Biochemist: Which surface of the DUF4031 domain-containing protein does this antibody Fv cover? Each chain is numbered sequentially, without an antibody numbering scheme.

The target is: MENLTYITDKKRHLICEPYSLENLHRMAVELNINACWFHGGKYPHYDIPKRRIADIEERCKIVRPRELLQIIKDNQ

The starting Fv is: VH: EVQLVESGPALVKPTQTLTLTCSFSGFSLSDDDVADSWIRQPPGKALEWLALIYTIDGDSYITYSSSLKTRLTISKDTSKSQVVLTMTNMDPVDTATYYCARASPYDPSRSVEFGLWGRGTLVTVSS VL: QPVLTQPPSASGTPGQRVTISCSGSSSLLGYVGVSWYQQVPGTAPKLLIYGNNKRPSGVPDRFSGSKSATSASLAISGLQSEDEADYYCAAYDLSLNPYYVFGGGTKLTVL

Here is the predicted structure of the unmutated complex.
């Protein structure tokens, strides 16, 4: 299994690279984020629970919201 | 001690709208850190998930059971620590115990599926 | 509509090991794991297992869970009379937004 890079925009959106639905759910398991915070619509991602912002962001590459959206779009 | 308490009518006539309230008390968690759900159970039958809600910075994120979504509305009032479920056009087949439940209520290490449940409230739909 | 399938009943004698199976589609079993709930008649469900094999604080280690590619199992070792209850598996269907699915339930009788 490849290591994942976790990515956030500091607006509580969370994704990973390599980007895929499978890897998003793997990321959630690795970070202990309940699947109820998953958004599976047009731009699949997880939301970061408020108490987890500090500890999850420390593990993430920080990008702008536009960049986060572009990563999703490039891998659809 | 954290408690979930369901409240609402015990008896509803067919076609009426059901409104149920789940009230949270005890050690207060930020409402952004939790997801809340309604689950029902007809007498002698299996559990059925109905709806889920959580909030991010005041915005609500909601998922409904696909078979019931046209009849369901869930909302959360963070100032009152309450979650409300509305179900329209009730029918005798909707007779069930209705539970509210919370994901990840007090396990700071991890999110768990519904680890905290109310005691449930029986709603009978009959003439 | 996705389903999780459980046997409607199971039984065992005190001190023995019993297992309860749960089968479902890969969209239900494949991603974030299966949970198990115990429901004593007349009470609310209680979470026993989450993430296939993890126990919340306060759940005895004689309750254990496992998962294969096509099914999940709850095992109860050292069966006790108070284990007589209904048992439900559950999982998120993550094919779109999170949609939580309960199995049909298994009534466990302790003989």
């Amino acid at each position: 299994m490849e290591n994942l890079t976790y990515i956030t925009d500091k607006k509580r959106h969370l994704i990973c690279e390599p980007y895929s639905l499978e890897n998003l759910h793997r990321m959630a398991v690795e970070l202990n984020i309940n699947a109820c915070w998953f958004h599976g619509g047009k731009y699949p991602h997880y939301d970061i629970p408020k108490r987890r912002i500090a500890d999850i962001e420390e593990r993430c590459k920080i990008v702008r919201p536009r960049e986060l959206l572009q990563i999703i779009k490039d891998n659809q | 001690e954290v408690q979930l308490v369901e409240s609402g009518p015990a008896l509803v006539k067919p076609t009426q709208t059901l409104t149920l309230t789940c009230s949270f008390s005890g050690f207060s968690l930020s409402d952004d850190d939790v997801a809340d759900s309604w689950i029902r159970q007809p007498p002698g039958k299996a559990l059925e998930w109905l709806a889920l809600i959580y909030t991010i910075d005041g915005d609500s994120y909601i998922t409904y059971s696909s078979s019931l979504k046209t009849r369901l509305t869930i909302s959360k009032d963070t100032s009152k620590s309450q979650v409300v479920l509305t179900m329209t056009n009730m029918d005798p087949v909707d007779t069930a115990t209705y539970y509210c439940a919370r994901a990840s209520p007090y396990d700071p290490s991890r999110s768990v599926e519904f680890g905290l449940w109310g005691r449930g409230t029986l709603v009978t739909v009959s003439s | 509509q996705p389903v999780l399938t459980q046997p409607p009943s199971a039984s065992g004698t005190p001190g023995q090991r019993v297992t309860i199976s749960c089968s479902g589609s890969s969209s239900l079993l494949g991603y974030v794991g299966v949970s198990w709930y115990q429901q004593v008649p007349g009470t609310a469900p209680k979470l026993l297992i989450y993430g296939n094999n993890k126990r919340p604080s306060g759940v005895p280690d004689r309750f254990s869970g496992s998962k294969s590619a096509t099914s999940a199992s709850l095992a109860i070792s050292g069966l006790q009379s108070e284990d007589e209850a209904d048992y439900y598996c559950a999982a998120y269907d993550l094919s779109l937004n999170p949609y939580y699915v309960f199995g049909g339930g298994t009534k466990l009788t302790v003989l």

Structural biologist: It covers a patch of helices and loops centred on target A35, C36, W37 and F38, with acidic D47 alongside. The VH loops also reach a basic flank of R12, K50 and R51, while VL meets the helix bearing E22 and H25. All the structures and outcomes we discuss come from computation, not measurement. I prefix binder residues with VH or VL and leave the target's bare.

Biochemist: What does VL V32I do in CDR-L1?

Structural biologist: It scores level with the starting design, which remains the incumbent. Valine rests against A35, and the longer isoleucine also reaches H25, to no evident benefit.

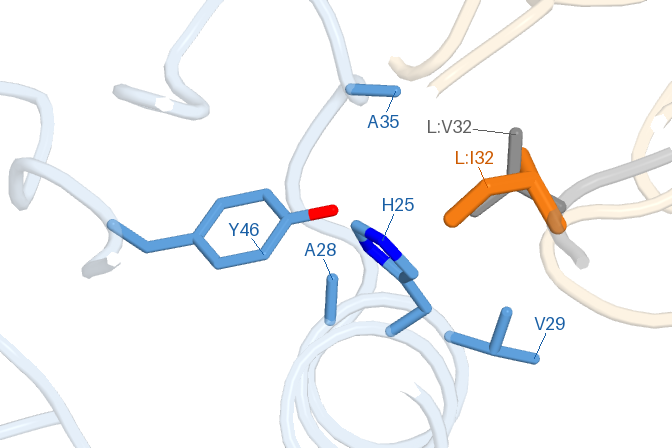
VL V32I near H25, V29 and A35, with the old side chain gray, the new one orange and target residues blue. In every panel, a dashed line is a polar contact in that particular model; the text counts only contacts that most of the models share.

Biochemist: And VH R110M in CDR-H3?

Structural biologist: The predicted effect is neutral. Arginine lies against N32, whereas methionine settles on H25 and V29, and VL Y31 loses its contact with E22. The gains and losses may simply cancel.

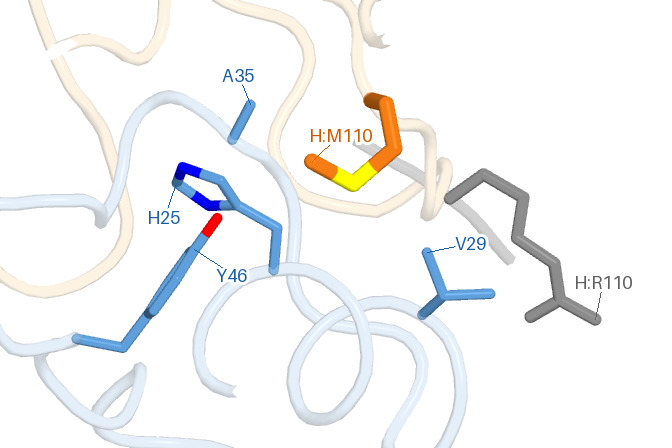
VH R110M near H25, V29, A35 and Y46, with the old binder overlaid on the new pose.

Biochemist: What about VL Y31F in CDR-L1?

Structural biologist: It comes out about even. Either ring lies against E22 and H25, so the tyrosine hydroxyl seems to add little in this setting.

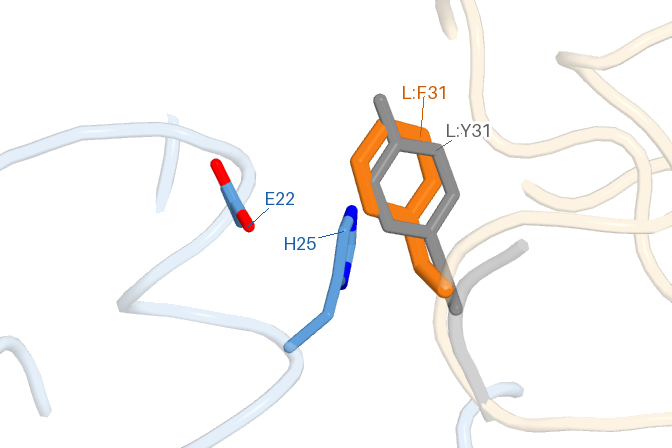
VL Y31F beside target E22 and H25.

Biochemist: How does the double mutant VH L29N+L52I fare?

Structural biologist: Predicted binding is essentially unchanged. VH position 29, in CDR-H1, makes no consistent target contact with either side chain. In CDR-H2, isoleucine covers C36 as leucine does, a conservative hydrophobic exchange. Neither substitution is kept.

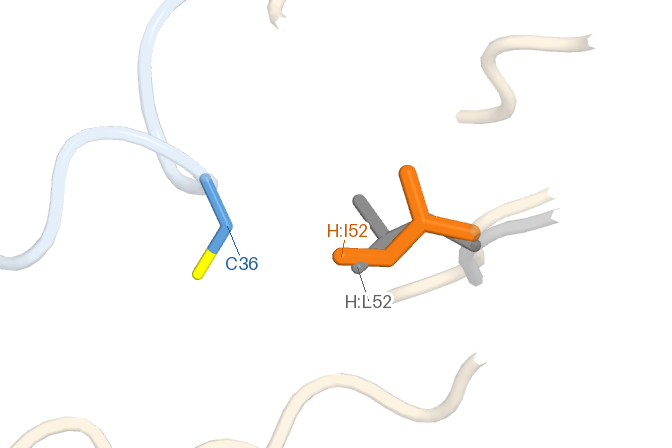
VH L52I beside target C36.

Biochemist: What happens with VL L96F in CDR-L3?

Structural biologist: It is predicted to impair binding. Leucine only grazes F38, G40 and G41, and the mutant cannot be placed reliably on the target. A rigid ring might crowd that loop, but the contacts don't establish a cause.

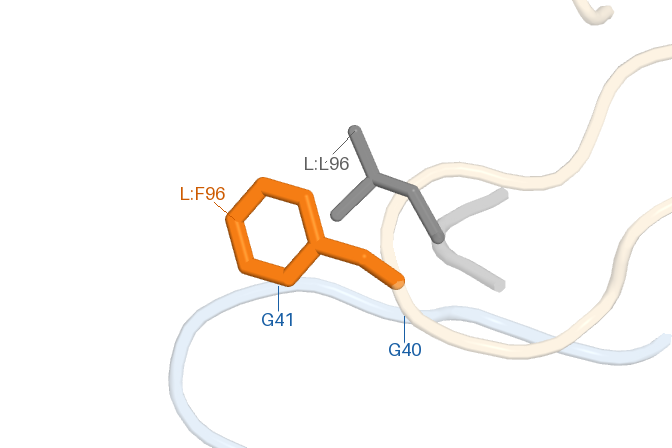
VL L96F beside target G40 and G41.

Biochemist: And VH Y54E in CDR-H2?

Structural biologist: That scores far below the incumbent. Tyrosine leans on W37 and hydrogen-bonds to D47, while the glutamate mutant has no dependable binding geometry. I infer that losing the packing and putting a negative charge beside D47 is a costly combination.

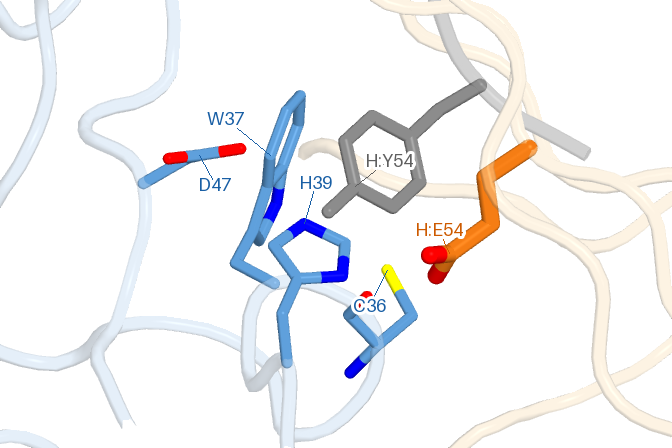
VH Y54E among target C36, W37, H39 and D47.

Biochemist: What does VH Y61H do in the same loop?

Structural biologist: It roughly matches the incumbent in silico. Tyrosine sits against H39, whereas the smaller histidine just skims H39 and D47. The looser contact appears tolerable, and the starting design stays.

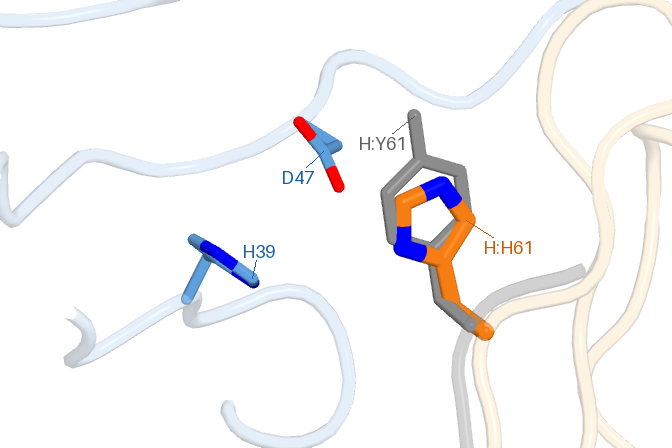
VH Y61H near target H39 and D47.

Biochemist: What about VL G30K in CDR-L1?

Structural biologist: It is predicted to improve binding and becomes the incumbent. Glycine makes no lasting contact, but lysine is long enough to form a salt bridge with E22. Its neighbour VL Y31 gains a hydrogen bond to E22 and contact with R26, and across the interface VH D32 pairs with K50. Complementing the helix's acidic residue probably helps secure this edge.

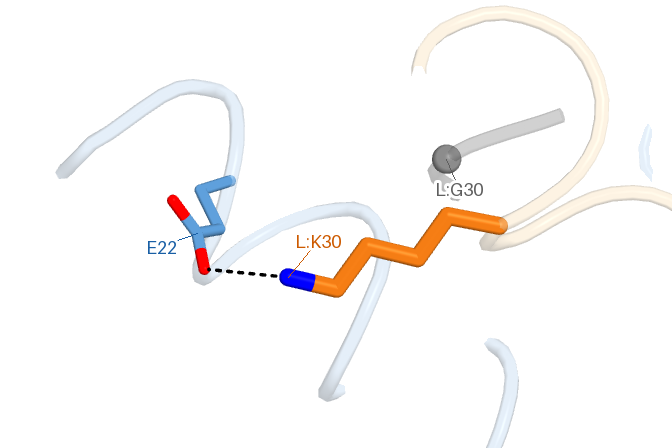
VL G30K beside target E22.

Biochemist: How does VH P108R in CDR-H3 fare on that background?

Structural biologist: It comes out behind in the prediction. Proline rests on N32, while the arginine residue hydrogen-bonds through its backbone to R52. Other contacts shift too: VH D33 and VL N97 gain hydrogen bonds to the target backbone, but the VH D32 bridge to K50 disappears, as do VH R110's contact with V29 and VH S111's hydrogen bond to N34. Those losses may outweigh the gains, especially as the new charge finds no acidic partner.

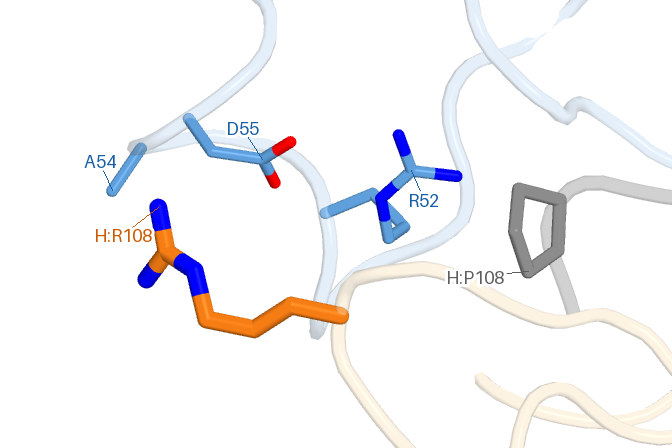
VH P108R near R52, A54 and D55, with the old binder overlaid on the new pose.

Biochemist: And VH D32W+Y54R, in CDR-H1 and CDR-H2?

Structural biologist: This mutant outperforms the incumbent by a wide margin in silico, and both substitutions are carried forward. Tryptophan gives up the aspartate's salt bridges to R12 and K50 and lies against R51. Arginine retains the tyrosine's contact with W37, turns the hydrogen bond with D47 into a salt bridge, and donates hydrogen bonds to the backbone of C36, W37 and F38. Elsewhere, VH Y61 bonds to the G40 backbone and VH Y106 meets P49.

A preference for positive charge near D47 would fit both this result and the glutamate one, although neither substitution is seen alone, so the credit can't be divided.

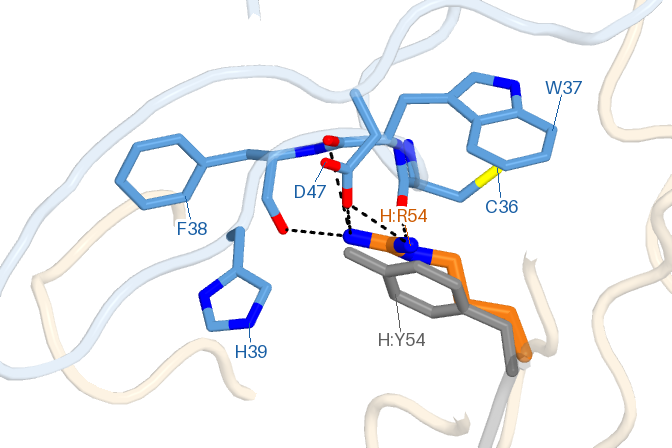
VH Y54R among target C36, W37, F38, H39 and D47.

Biochemist: What does VL V32Q do in CDR-L1?

Structural biologist: The predicted effect is strongly negative. Both side chains merely brush A35. VH S109 gains a hydrogen bond to N34, and VH R110 loses contact with A35. These small shifts don't explain so large a drop. Since isoleucine is tolerated in the starting design, the position may prefer a nonpolar side chain.

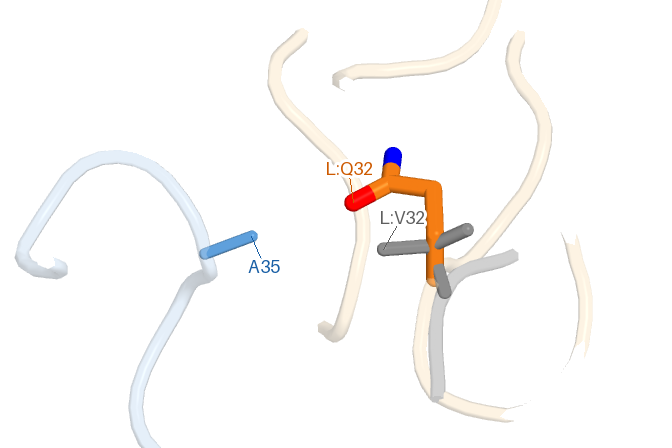
VL V32Q beside target A35.

Biochemist: What about VH P108R on the present incumbent?

Structural biologist: Here it comes out ahead in the prediction and is kept. Proline has only a marginal contact with N32 in this background. The arginine residue bonds to N32 through its backbone, lies along R52 and forms a salt bridge with D55. VL Y92 also gains contact with C36, while VL L94 loses a hydrogen bond to H25.

Pairing with D55 plausibly offsets the like charge of R52. That bridge is absent without VH D32W+Y54R, which shows why a rejected substitution can deserve another look once its surroundings change.

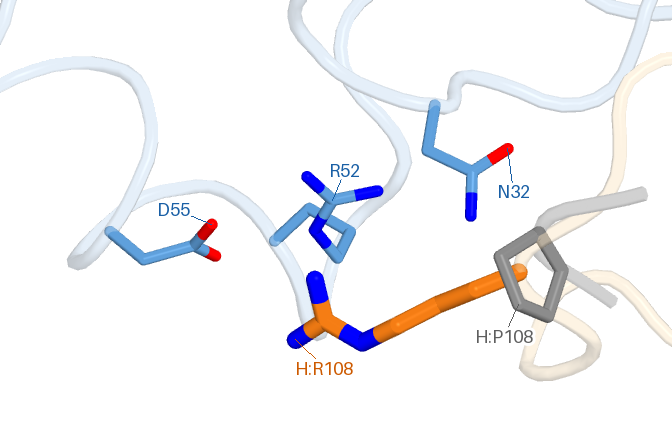
VH P108R near target N32, R52 and D55.

Biochemist: How does VH S109L + VL L94S fare, in CDR-H3 and CDR-L3?

Structural biologist: It underperforms badly in silico. In the incumbent, VH S109 shares a backbone hydrogen bond with N34, and VL L94 nestles against H25 and F38. The mutant's placement is too uncertain to read contacts from. Added bulk near N34, lost hydrophobic cover on F38, or both could be responsible.

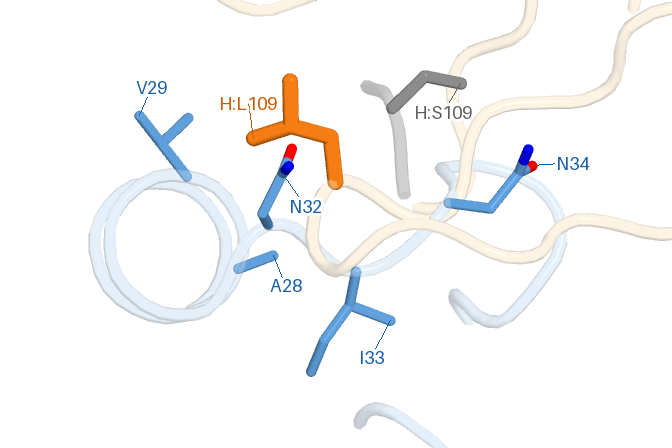
VH S109L near N32, I33 and N34, with the mutant overlaid on the earlier design's pose.

Biochemist: And VH Y61L + VL K30H?

Structural biologist: The pair scores below the incumbent. Leucine still touches H39 but has no hydroxyl to bond with the G40 backbone. Histidine, shorter than lysine and mostly uncharged, loses the E22 salt bridge and finds no stable replacement. Either loss could matter.

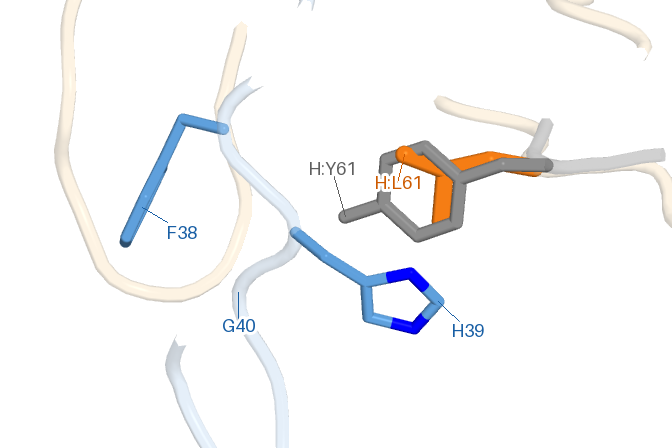
VH Y61L near target F38, H39 and G40.

Biochemist: What happens with VH Y61I + VL Y31S?

Structural biologist: It is predicted to impair binding severely. Isoleucine likewise keeps H39 and loses the G40 bond. Serine touches only H25, where tyrosine spreads across E22, H25, R26 and V29 and hydrogen-bonds to E22. New backbone hydrogen bonds to N34 and H25 elsewhere don't compensate. I suspect the missing ring on the helix, given phenylalanine's earlier tolerance, but this pair doesn't isolate it.

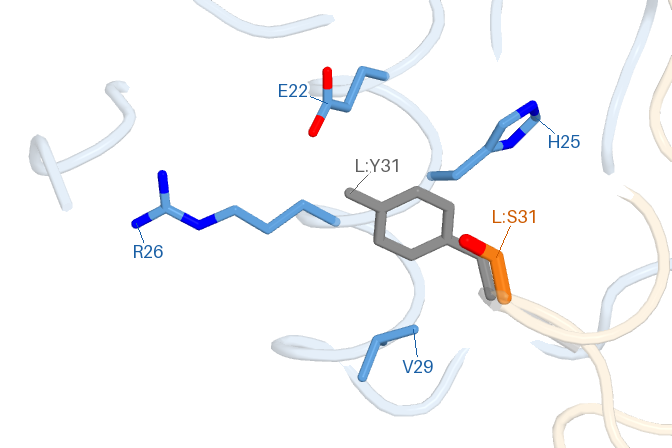
VL Y31S beside target E22, H25, R26 and V29.

Biochemist: What about VL S95R in CDR-L3?

Structural biologist: The prediction hardly moves, so serine stays. Both residues have just a glancing contact with F38, and the added charge finds no partner on the target.

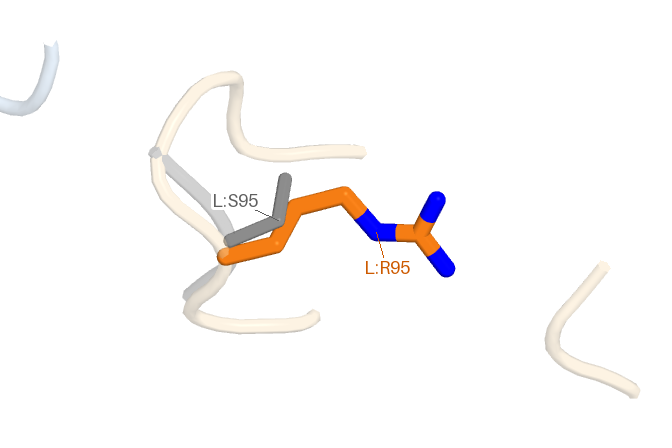
VL S95R, with no target residue close enough to be drawn.

Biochemist: How does VH D57M + VL L94R fare?

Structural biologist: It comes out far behind in the prediction. The substitutions remove the CDR-H2 carboxylate that pairs with R12 and put a charge where leucine meets H25 and F38. Both look chemically unfavorable, but with no trustworthy model of this complex, that remains an inference.

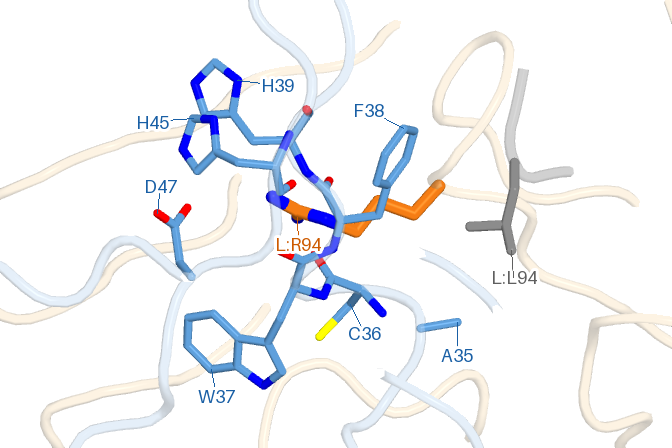
VL L94R near W37, F38, H39 and D47, with the mutant overlaid on the earlier design's pose.

Biochemist: And VH S30Y in CDR-H1?

Structural biologist: It scores on a par with the incumbent and isn't kept. Serine is at the fringe of K50, and tyrosine makes no persistent contact, so the larger side chain apparently goes unused.

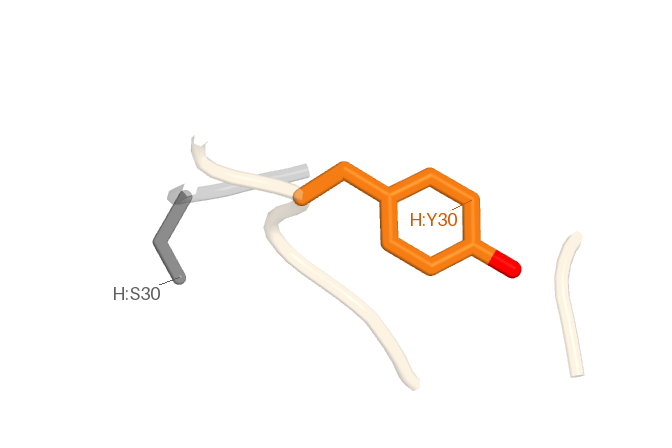
VH S30Y, with no target residue within drawing range.

Biochemist: Which design is best overall?

Structural biologist: The one carrying VH D32W+Y54R+P108R and VL G30K. It scores far above the starting design in the prediction, and its interface is modelled with confidence.

Its sequence is: VH: EVQLVESGPALVKPTQTLTLTCSFSGFSLSDWDVADSWIRQPPGKALEWLALIRTIDGDSYITYSSSLKTRLTISKDTSKSQVVLTMTNMDPVDTATYYCARASPYDRSRSVEFGLWGRGTLVTVSS VL: QPVLTQPPSASGTPGQRVTISCSGSSSLLKYVGVSWYQQVPGTAPKLLIYGNNKRPSGVPDRFSGSKSATSASLAISGLQSEDEADYYCAAYDLSLNPYYVFGGGTKLTVL

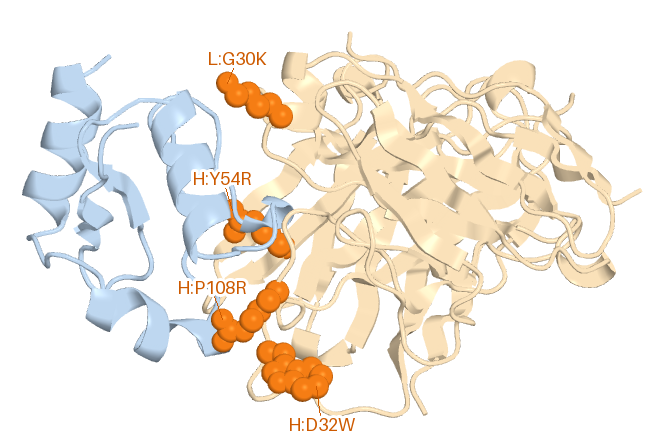
The whole final complex, with the target pale blue, the binder pale orange and side chains that differ from the start as orange spheres.

Biochemist: So what does this target want from a binder?

Structural biologist: The predictions favor long, positive side chains that reach its acidic residues: VL K30 for E22, VH R54 for D47 and VH R108 for D55, the last helping only in the background where that bridge forms. On the basic flank, the best model has acidic VH D33 and VH D57 pairing with R12, and aromatic VH W32 against R51.

They also favor nonpolar cover over the centre, with VH I56 and VH P105 on W37, VH V112 and VL Y92 on A35 and C36, and VL L94 and VL P98 on F38. Tyrosines suit VL 31 on the helix and VH 61 beside H39, while CDR-H3 supplies hydrogen bonds to N34.

They disfavor an acid at VH 54, glutamine at VL 32 and phenylalanine at VL 96. On the less direct evidence of double mutants, they also argue against making VL 94 polar or charged, shrinking VL 31, enlarging VH 109, or giving up the salt bridges to E22 and R12.